Ranking minibinder variants against a bacterial ribonuclease H-like protein

The target is a bacterial 14.7 kDa ribonuclease H-like protein.

Target sequence: MKIYIDGASRGNPGRAGIGVVLCNDAGEPVKEIGEPIGETTNNVAEYRALIRGLEEARALGADTVEVYTDSELLARQINGLYGVHSPHLQPLYRRARALLRLFKSASVRHIPRSQNQIADKLAKAAAEAAR

Starting binder sequence: MEEMDRYVARLNLAELEELQRRYKNVELPRAIRAAARSGSYAALERAFDIFGMIHGYIKEKRRERRQ

A model of the two together, with the target as the first chain:
Amino acid sequence: MKIYIDGASRGNPGRAGIGVVLCNDAGEPVKEIGEPIGETTNNVAEYRALIRGLEEARALGADTVEVYTDSELLARQINGLYGVHSPHLQPLYRRARALLRLFKSASVRHIPRSQNQIADKLAKAAAEAAR
Amino acid sequence: MEEMDRYVARLNLAELEELQRRYKNVELPRAIRAAARSGSYAALERAFDIFGMIHGYIKEKRRERRQ
């Protein structure tokens, strides 16, 4: 299962949302999620999008996942190239790592923003719709 | 952090992209080395927050420039 994730905030911190697109192995969307997440930073929004996508993939019964993000920081932190010591990010980092371990195969890869447009639109729309 | 947000929010796309390169190539490596030496992570955590802030504003500005 392929998962495209994005977080968006209006300001930093600001009104934020997440976007998640889950695709079958052929690359066709099978589920799209746009959710407001309150006021937070862009980095927190990116992590919450990852967690939400992994939770949904498990609920759909996926054994393998390929996660795509346009956040270079998120990808580097999850893949162990950067440490995570922030009190704001560490619980999210630990949760995401724990979820990733539940799959038979899991990866998180950085992609250009131009290849993440659907997830980006969902996240921005959710951030703008936040009450 | 609010001063940094107000500063970054005023930058145009070219200035944001330059600041992103400076953080990636200079400020983050410097902060990583300093944290490794001192065992204190506060400055590194702040640098990661700023790097994410820059990324978020670049995405916002690129959408504004599309047409």

The structures and binding changes described here are all computed predictions, not measurements.

The first design, D5Q+Y41H+M53Y, is predicted to bind the target less tightly than the starting binder. It removes a negative charge from the binder's first helix, trades a loop tyrosine for histidine, and puts an aromatic ring in place of a flexible methionine in the third helix. Neither binder can be placed reliably on the target, so there are no contacts to explain the difference. The starting sequence remains the best design so far.

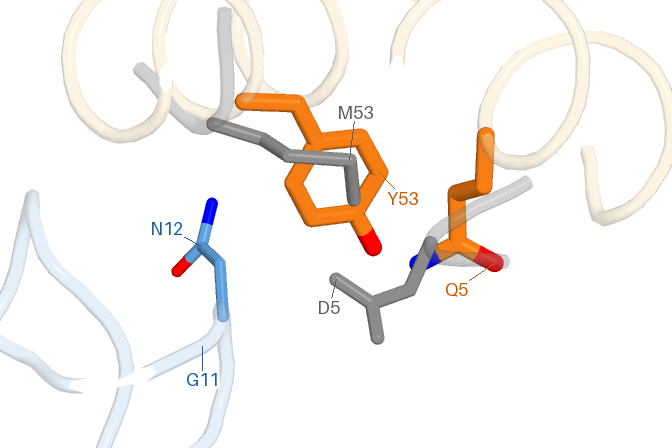
M53Y and D5Q with target Gly11 and Asn12, showing old side chains in gray, new ones in orange and target residues in blue. The close-ups each come from a single predicted structure, whose polar contacts are dashed; the description keeps to bonds found in a majority of the models.

Next comes G52Y+H55R+R66W, which leaves predicted binding about where it was. All three mutations put larger side chains on the third helix. The binder's position is still uncertain, so the tie says little about whether these residues would suit a well-formed interface. None of them is kept.

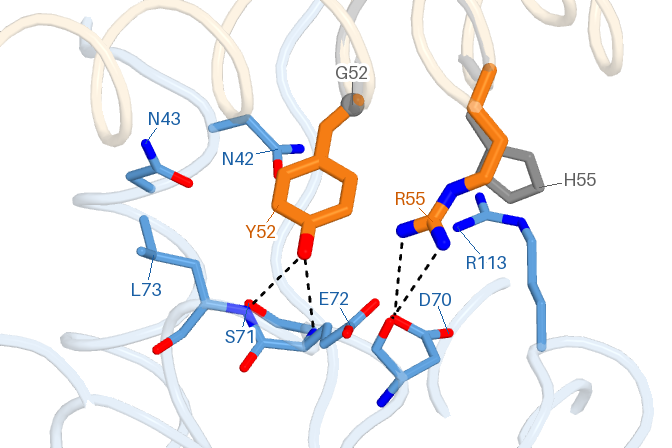
H55R and G52Y, with target residues including Asn42, Asn43, Asp70 and Arg113.

With E45Y+Y57Q+R66S, affinity for the target is expected to decrease. This design removes two charged side chains from the third helix and, in effect, moves a tyrosine from position 57 to position 45. Once again there is no dependable picture of the complex from which to read a cause, and the starting sequence stays in place.

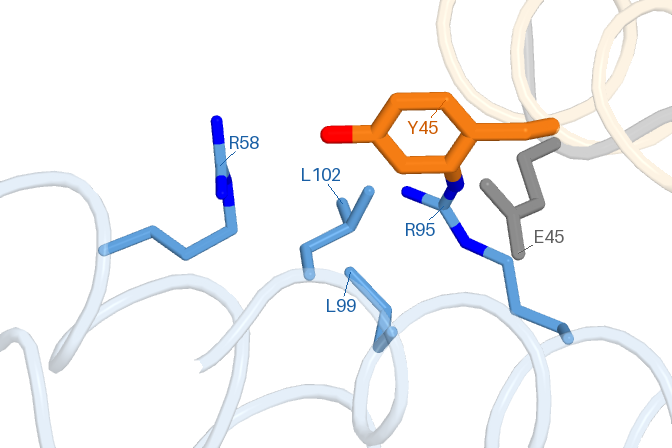
E45Y, shown with target Arg58, Arg95, Leu99 and Leu102.

After F51L, predicted affinity is higher. The binder now takes up a defined position on the target, with Leu51 of its third helix just brushing target Leu73. So light a contact is unlikely to supply much binding by itself. A plausible reading is that leucine keeps the site hydrophobic while removing a rigid ring that hindered the fit. F51L is carried forward.

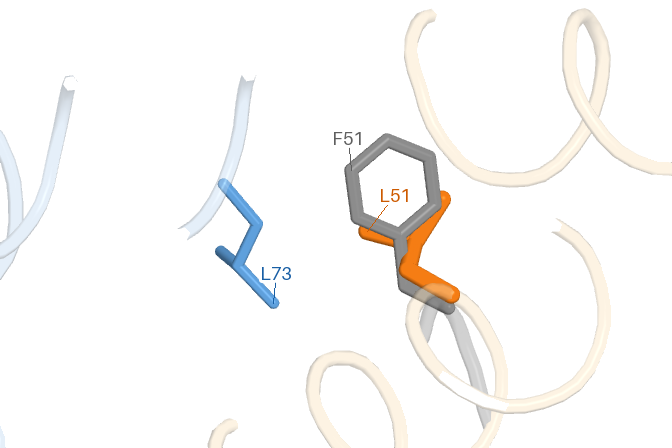
F51L, shown with target Leu73.

The D5S variant of this new best design is predicted to bind much less tightly. Asp5, in the binder's first helix, rests against the target loop residue Asn12 and forms a hydrogen bond to its backbone. With serine, the binder no longer has a clear placement. Serine can form hydrogen bonds too, but it is shorter and uncharged, so it may be unable to hold this one. Asp5 stays.

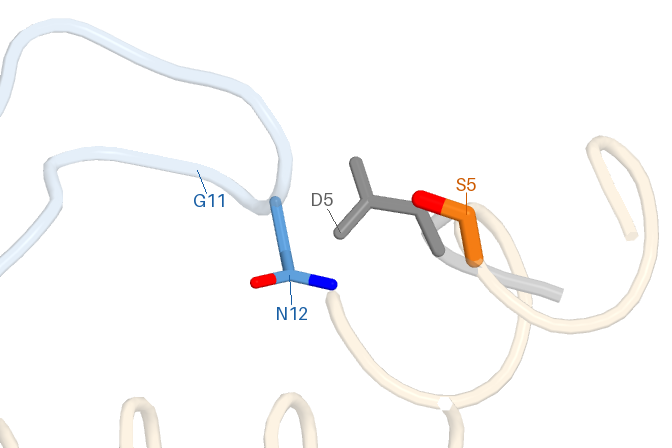
D5S, shown with target Gly11 and Asn12.

Here the mutation is E45M, and modelled binding is greatly diminished. Glu45, in the third helix, lies against target His85 and Ser86 and hydrogen bonds to the His85 backbone. Methionine has a similar reach but no carboxylate, and the complex becomes uncertain with it. This target loop seems to favor a polar partner over a greasy one, and the mutation is dropped.

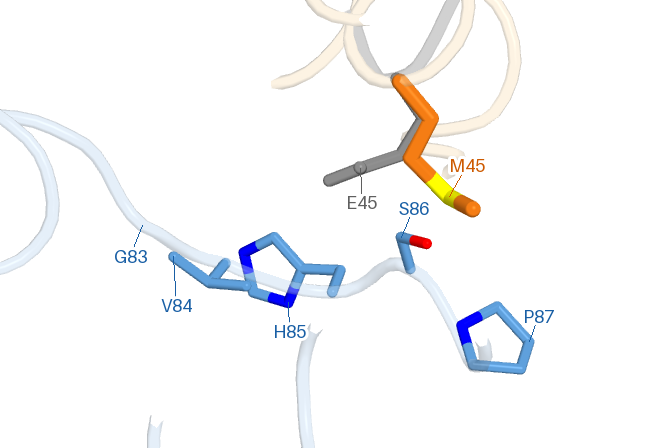
E45M, shown with the target stretch from Gly83 to Pro87.

With M53K, affinity is expected to fall sharply. Met53, also in the third helix, presses against target Asn12, the same residue that binder Asp5 holds. The lysine variant has no reliable docking position. Lysine is long and flexible like methionine, but its charged tip is costly to shield from water, which may make it a poor packing partner here. The binder keeps Met53.

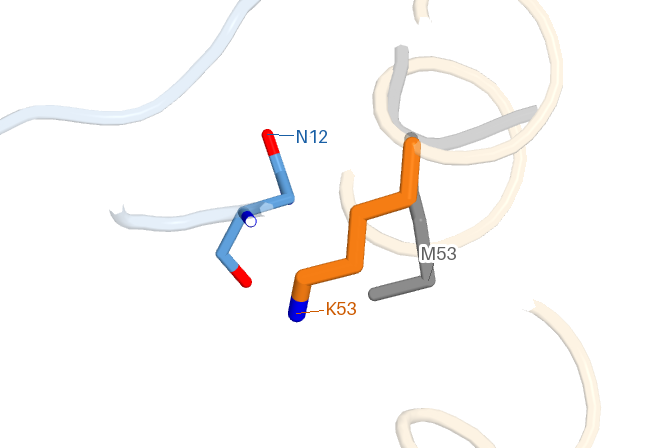
M53K, shown with target Asn12.

After K24F+E45F+F48I, computed affinity is far lower. In the best design so far, Lys24 of the second helix forms a salt bridge with target Glu72, and Glu45 holds the target's His85 loop. Binder Phe48, in the third helix, sits against target Leu73 and Tyr82 while its backbone hydrogen bonds to target Asn43. The mutations remove two charged partners and an aromatic face, and the binding arrangement becomes unclear. Given E45M, the change at position 45 could be enough, but the three effects cannot be separated. All are discarded.

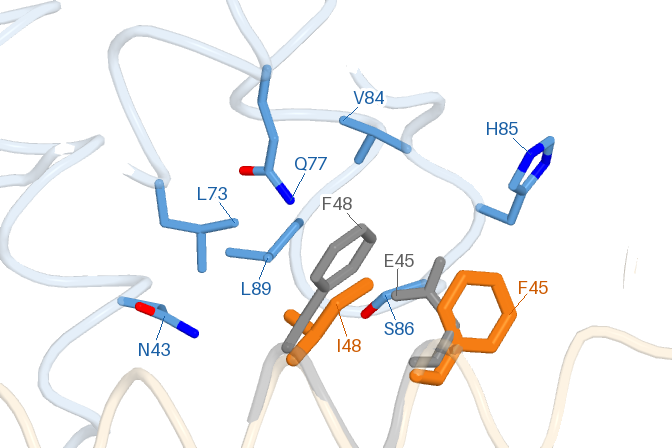
F48I and E45F, with target residues including Asn43, Leu73, His85 and Ser86.

The L28F variant is predicted to hold the target far less tightly than the best design so far. Leu28, in the second helix, leans on target Tyr82. Two aromatic rings can pair well, but with phenylalanine the binder finds no convincing position. The space beside the tyrosine may be too small for a larger, stiffer side chain. L28F is not kept.

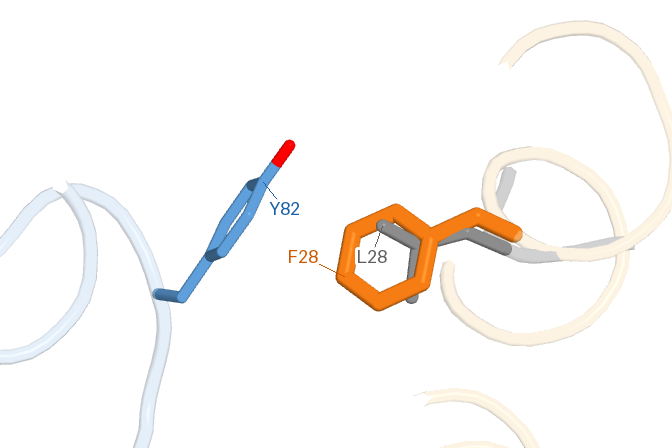
L28F, shown with target Tyr82.

The next design carries R62D, and predicted binding is greatly enhanced. Arg62, late in the binder's third helix, lies against target Arg113, bringing two positively charged residues together. Aspartate turns that pairing into a salt bridge. Elsewhere, binder Glu45 loses its hydrogen bond to the backbone of target His85, but the better charge match appears to outweigh that loss. R62D joins F51L in the best design so far.

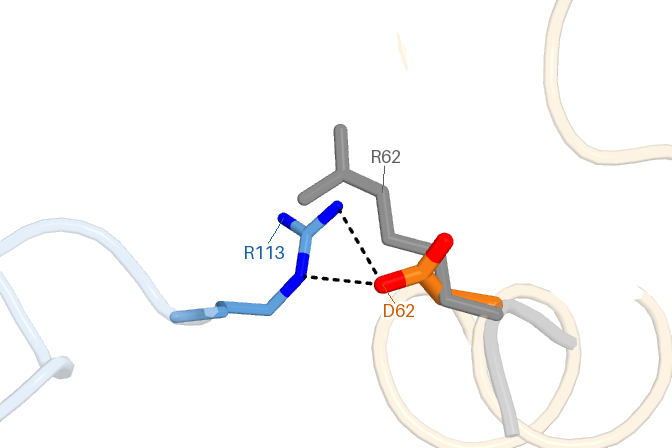
R62D, shown with target Arg113.

If I58W is added, affinity is expected to drop steeply. Ile58 sits one helical turn from binder Asp62 and only grazes target Arg113. With tryptophan there, the complex is no longer well defined. The bulky ring may crowd the arginine, a reminder that a light contact need not mean there is room to fill. Ile58 stays.

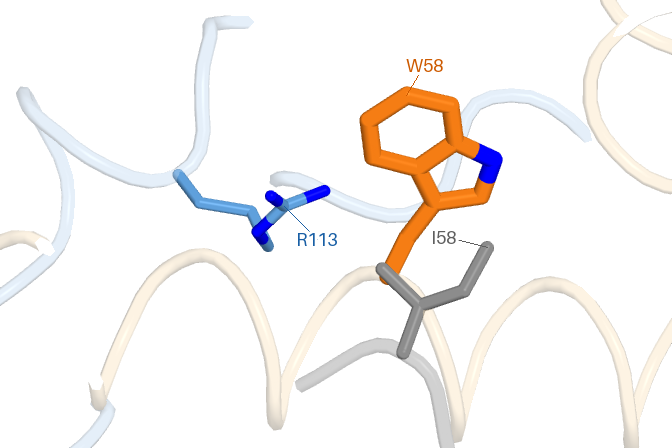
I58W, shown with target Arg113.

After K59E, modelled affinity is much lower. Lys59 reaches from the third helix into an acidic cluster on the target, forming salt bridges with Asp6, Glu46 and Asp70. It also hydrogen bonds to the backbone of target Gly7 and lies alongside target Arg113. The glutamate variant cannot be placed with confidence, most likely because it offers a negative charge to a site already rich in them. Lys59 is retained.

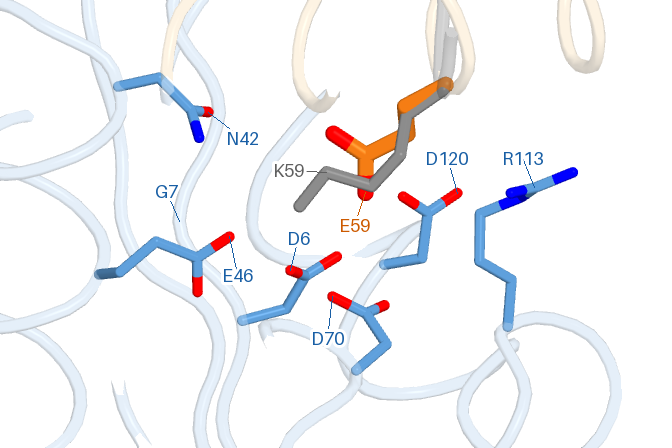
K59E, with target residues including Asp6, Gly7, Glu46, Asp70 and Arg113.

The L28V+I32V+D49E variant is predicted to bind more tightly than the best design so far. In the second helix, Val28 keeps the contact with target Tyr82, while Val32 gives up the faint touch that isoleucine made on that ring. In the third helix, Asp49 only just reaches target Asn12 and Asn43, whereas Glu49, one carbon longer, hydrogen bonds to both and rests against target Thr41. That extra reach is an appealing explanation, although no design separates it from the two valines. All three mutations are carried forward.

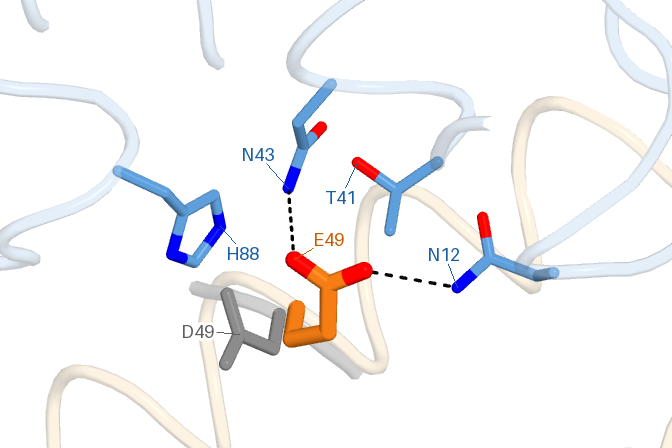
D49E, shown with target Asn12, Thr41, Asn43 and His88.

Here K24R is examined, and predicted binding is essentially unaffected. Arginine forms a salt bridge from the second helix to target Glu72, just as lysine does. This suggests that the positive charge matters more than the shape of the group carrying it. With no clear gain, Lys24 stays.

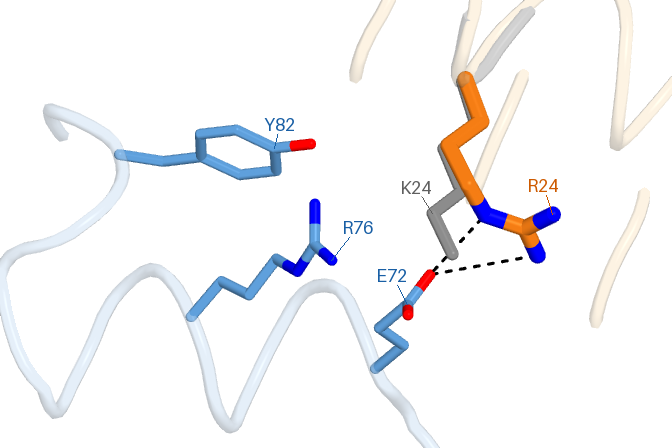
K24R, shown with target Glu72, Arg76 and Tyr82.

With Y7R+H55D+D62E, affinity is expected to decrease a great deal. Position 7, in the first helix, makes no lasting target contact with either residue, and Glu62 preserves the salt bridge to target Arg113. The contacts change most at position 55 in the third helix, where histidine hydrogen bonds to both the side chain and backbone of target Asp70 and nestles against it and Ser71.

Asp55 gains a salt bridge to target Arg113 but brings its negative charge close to target Glu46 and Asp70. Binder Glu17 also loses its salt bridge to Arg113, Ile58 loses its packing there, and Lys59 loses its hydrogen bond to target Gly7. Repulsion at position 55 is a likely contributor, though the other mutations may share the blame. The set is dropped.

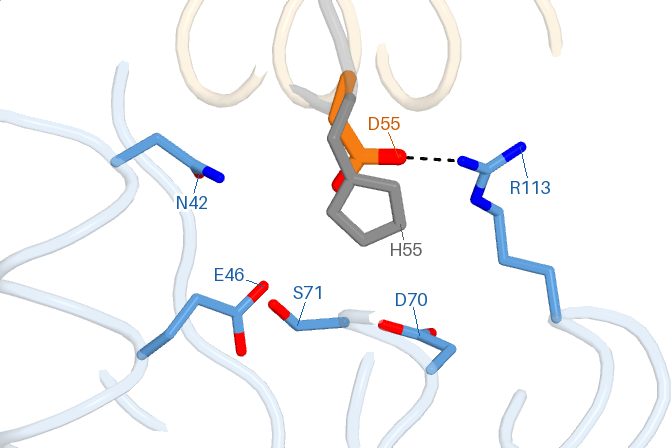
H55D, shown with target Asn42, Glu46, Asp70, Ser71 and Arg113.

After H55L alone, predicted affinity is far lower. The binder shifts to a different arrangement, with Leu55 touching target Ala129 instead of Asp70 and Ser71. Leucine adds no charge, but its side chain cannot form hydrogen bonds. The result suggests that avoiding repulsion is not enough here, and that histidine's polar contacts help set the binder's position. His55 stays.

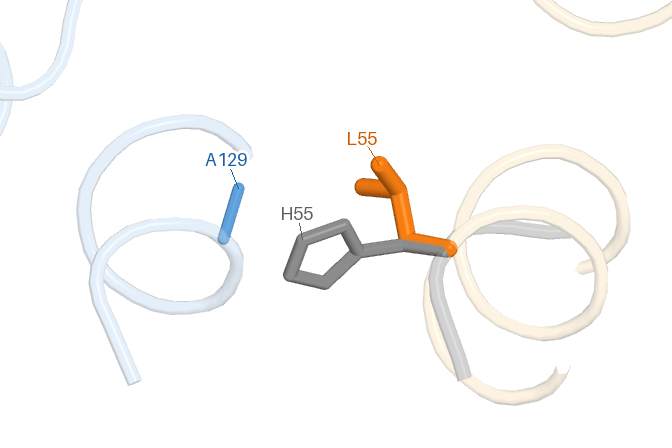
H55L, shown with target Ala129.

The best design overall is L28V+I32V+D49E+F51L+R62D. It is predicted to bind far better than the starting binder, and its interface is modelled with confidence.

Final binder sequence: MEEMDRYVARLNLAELEELQRRYKNVEVPRAVRAAARSGSYAALERAFEILGMIHGYIKEKDRERRQ

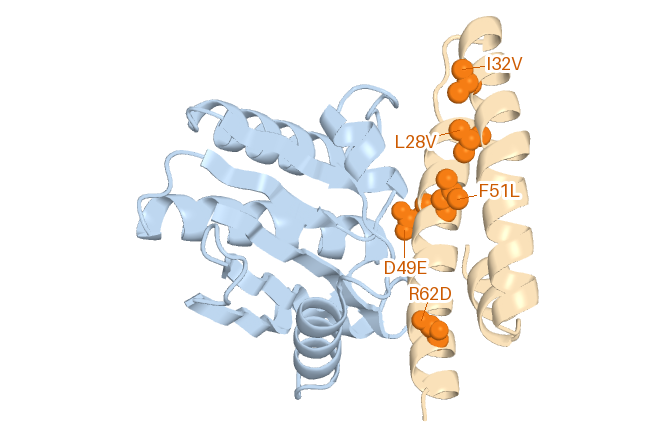
The final complex, with the target in pale blue, the binder in pale orange and the side chains that differ from the start as orange spheres.

Against this target, the predictions favor a binder whose third helix carries most of the interface and matches the local charges. That means a positive Lys59 for the target's Asp6, Glu46 and Asp70, a hydrogen-bonding His55 beside Asp70, and an acidic residue at position 62 facing target Arg113. At position 24, either lysine or arginine suits target Glu72. Binder Glu17 and Arg63 add salt bridges to target Arg113 and Asp120 respectively, though neither position is varied.

Along the target's loops, the predictions favor Asp5 and Met53 against target Asn12, and Glu45 against target His85 and Ser86. The best design also has Glu49 reaching target Asn12 and Asn43, and Phe48 covering target Leu73 and Tyr82, although these two positions are only changed alongside others. Modest aliphatic side chains suit positions 28, 51 and 58, where aromatic rings fare worse. Besides that bulk, the changes to avoid are placing like charges together, putting a charge at position 53, and trading the hydrogen-bonding side chains at positions 45 and 55 for hydrophobic ones.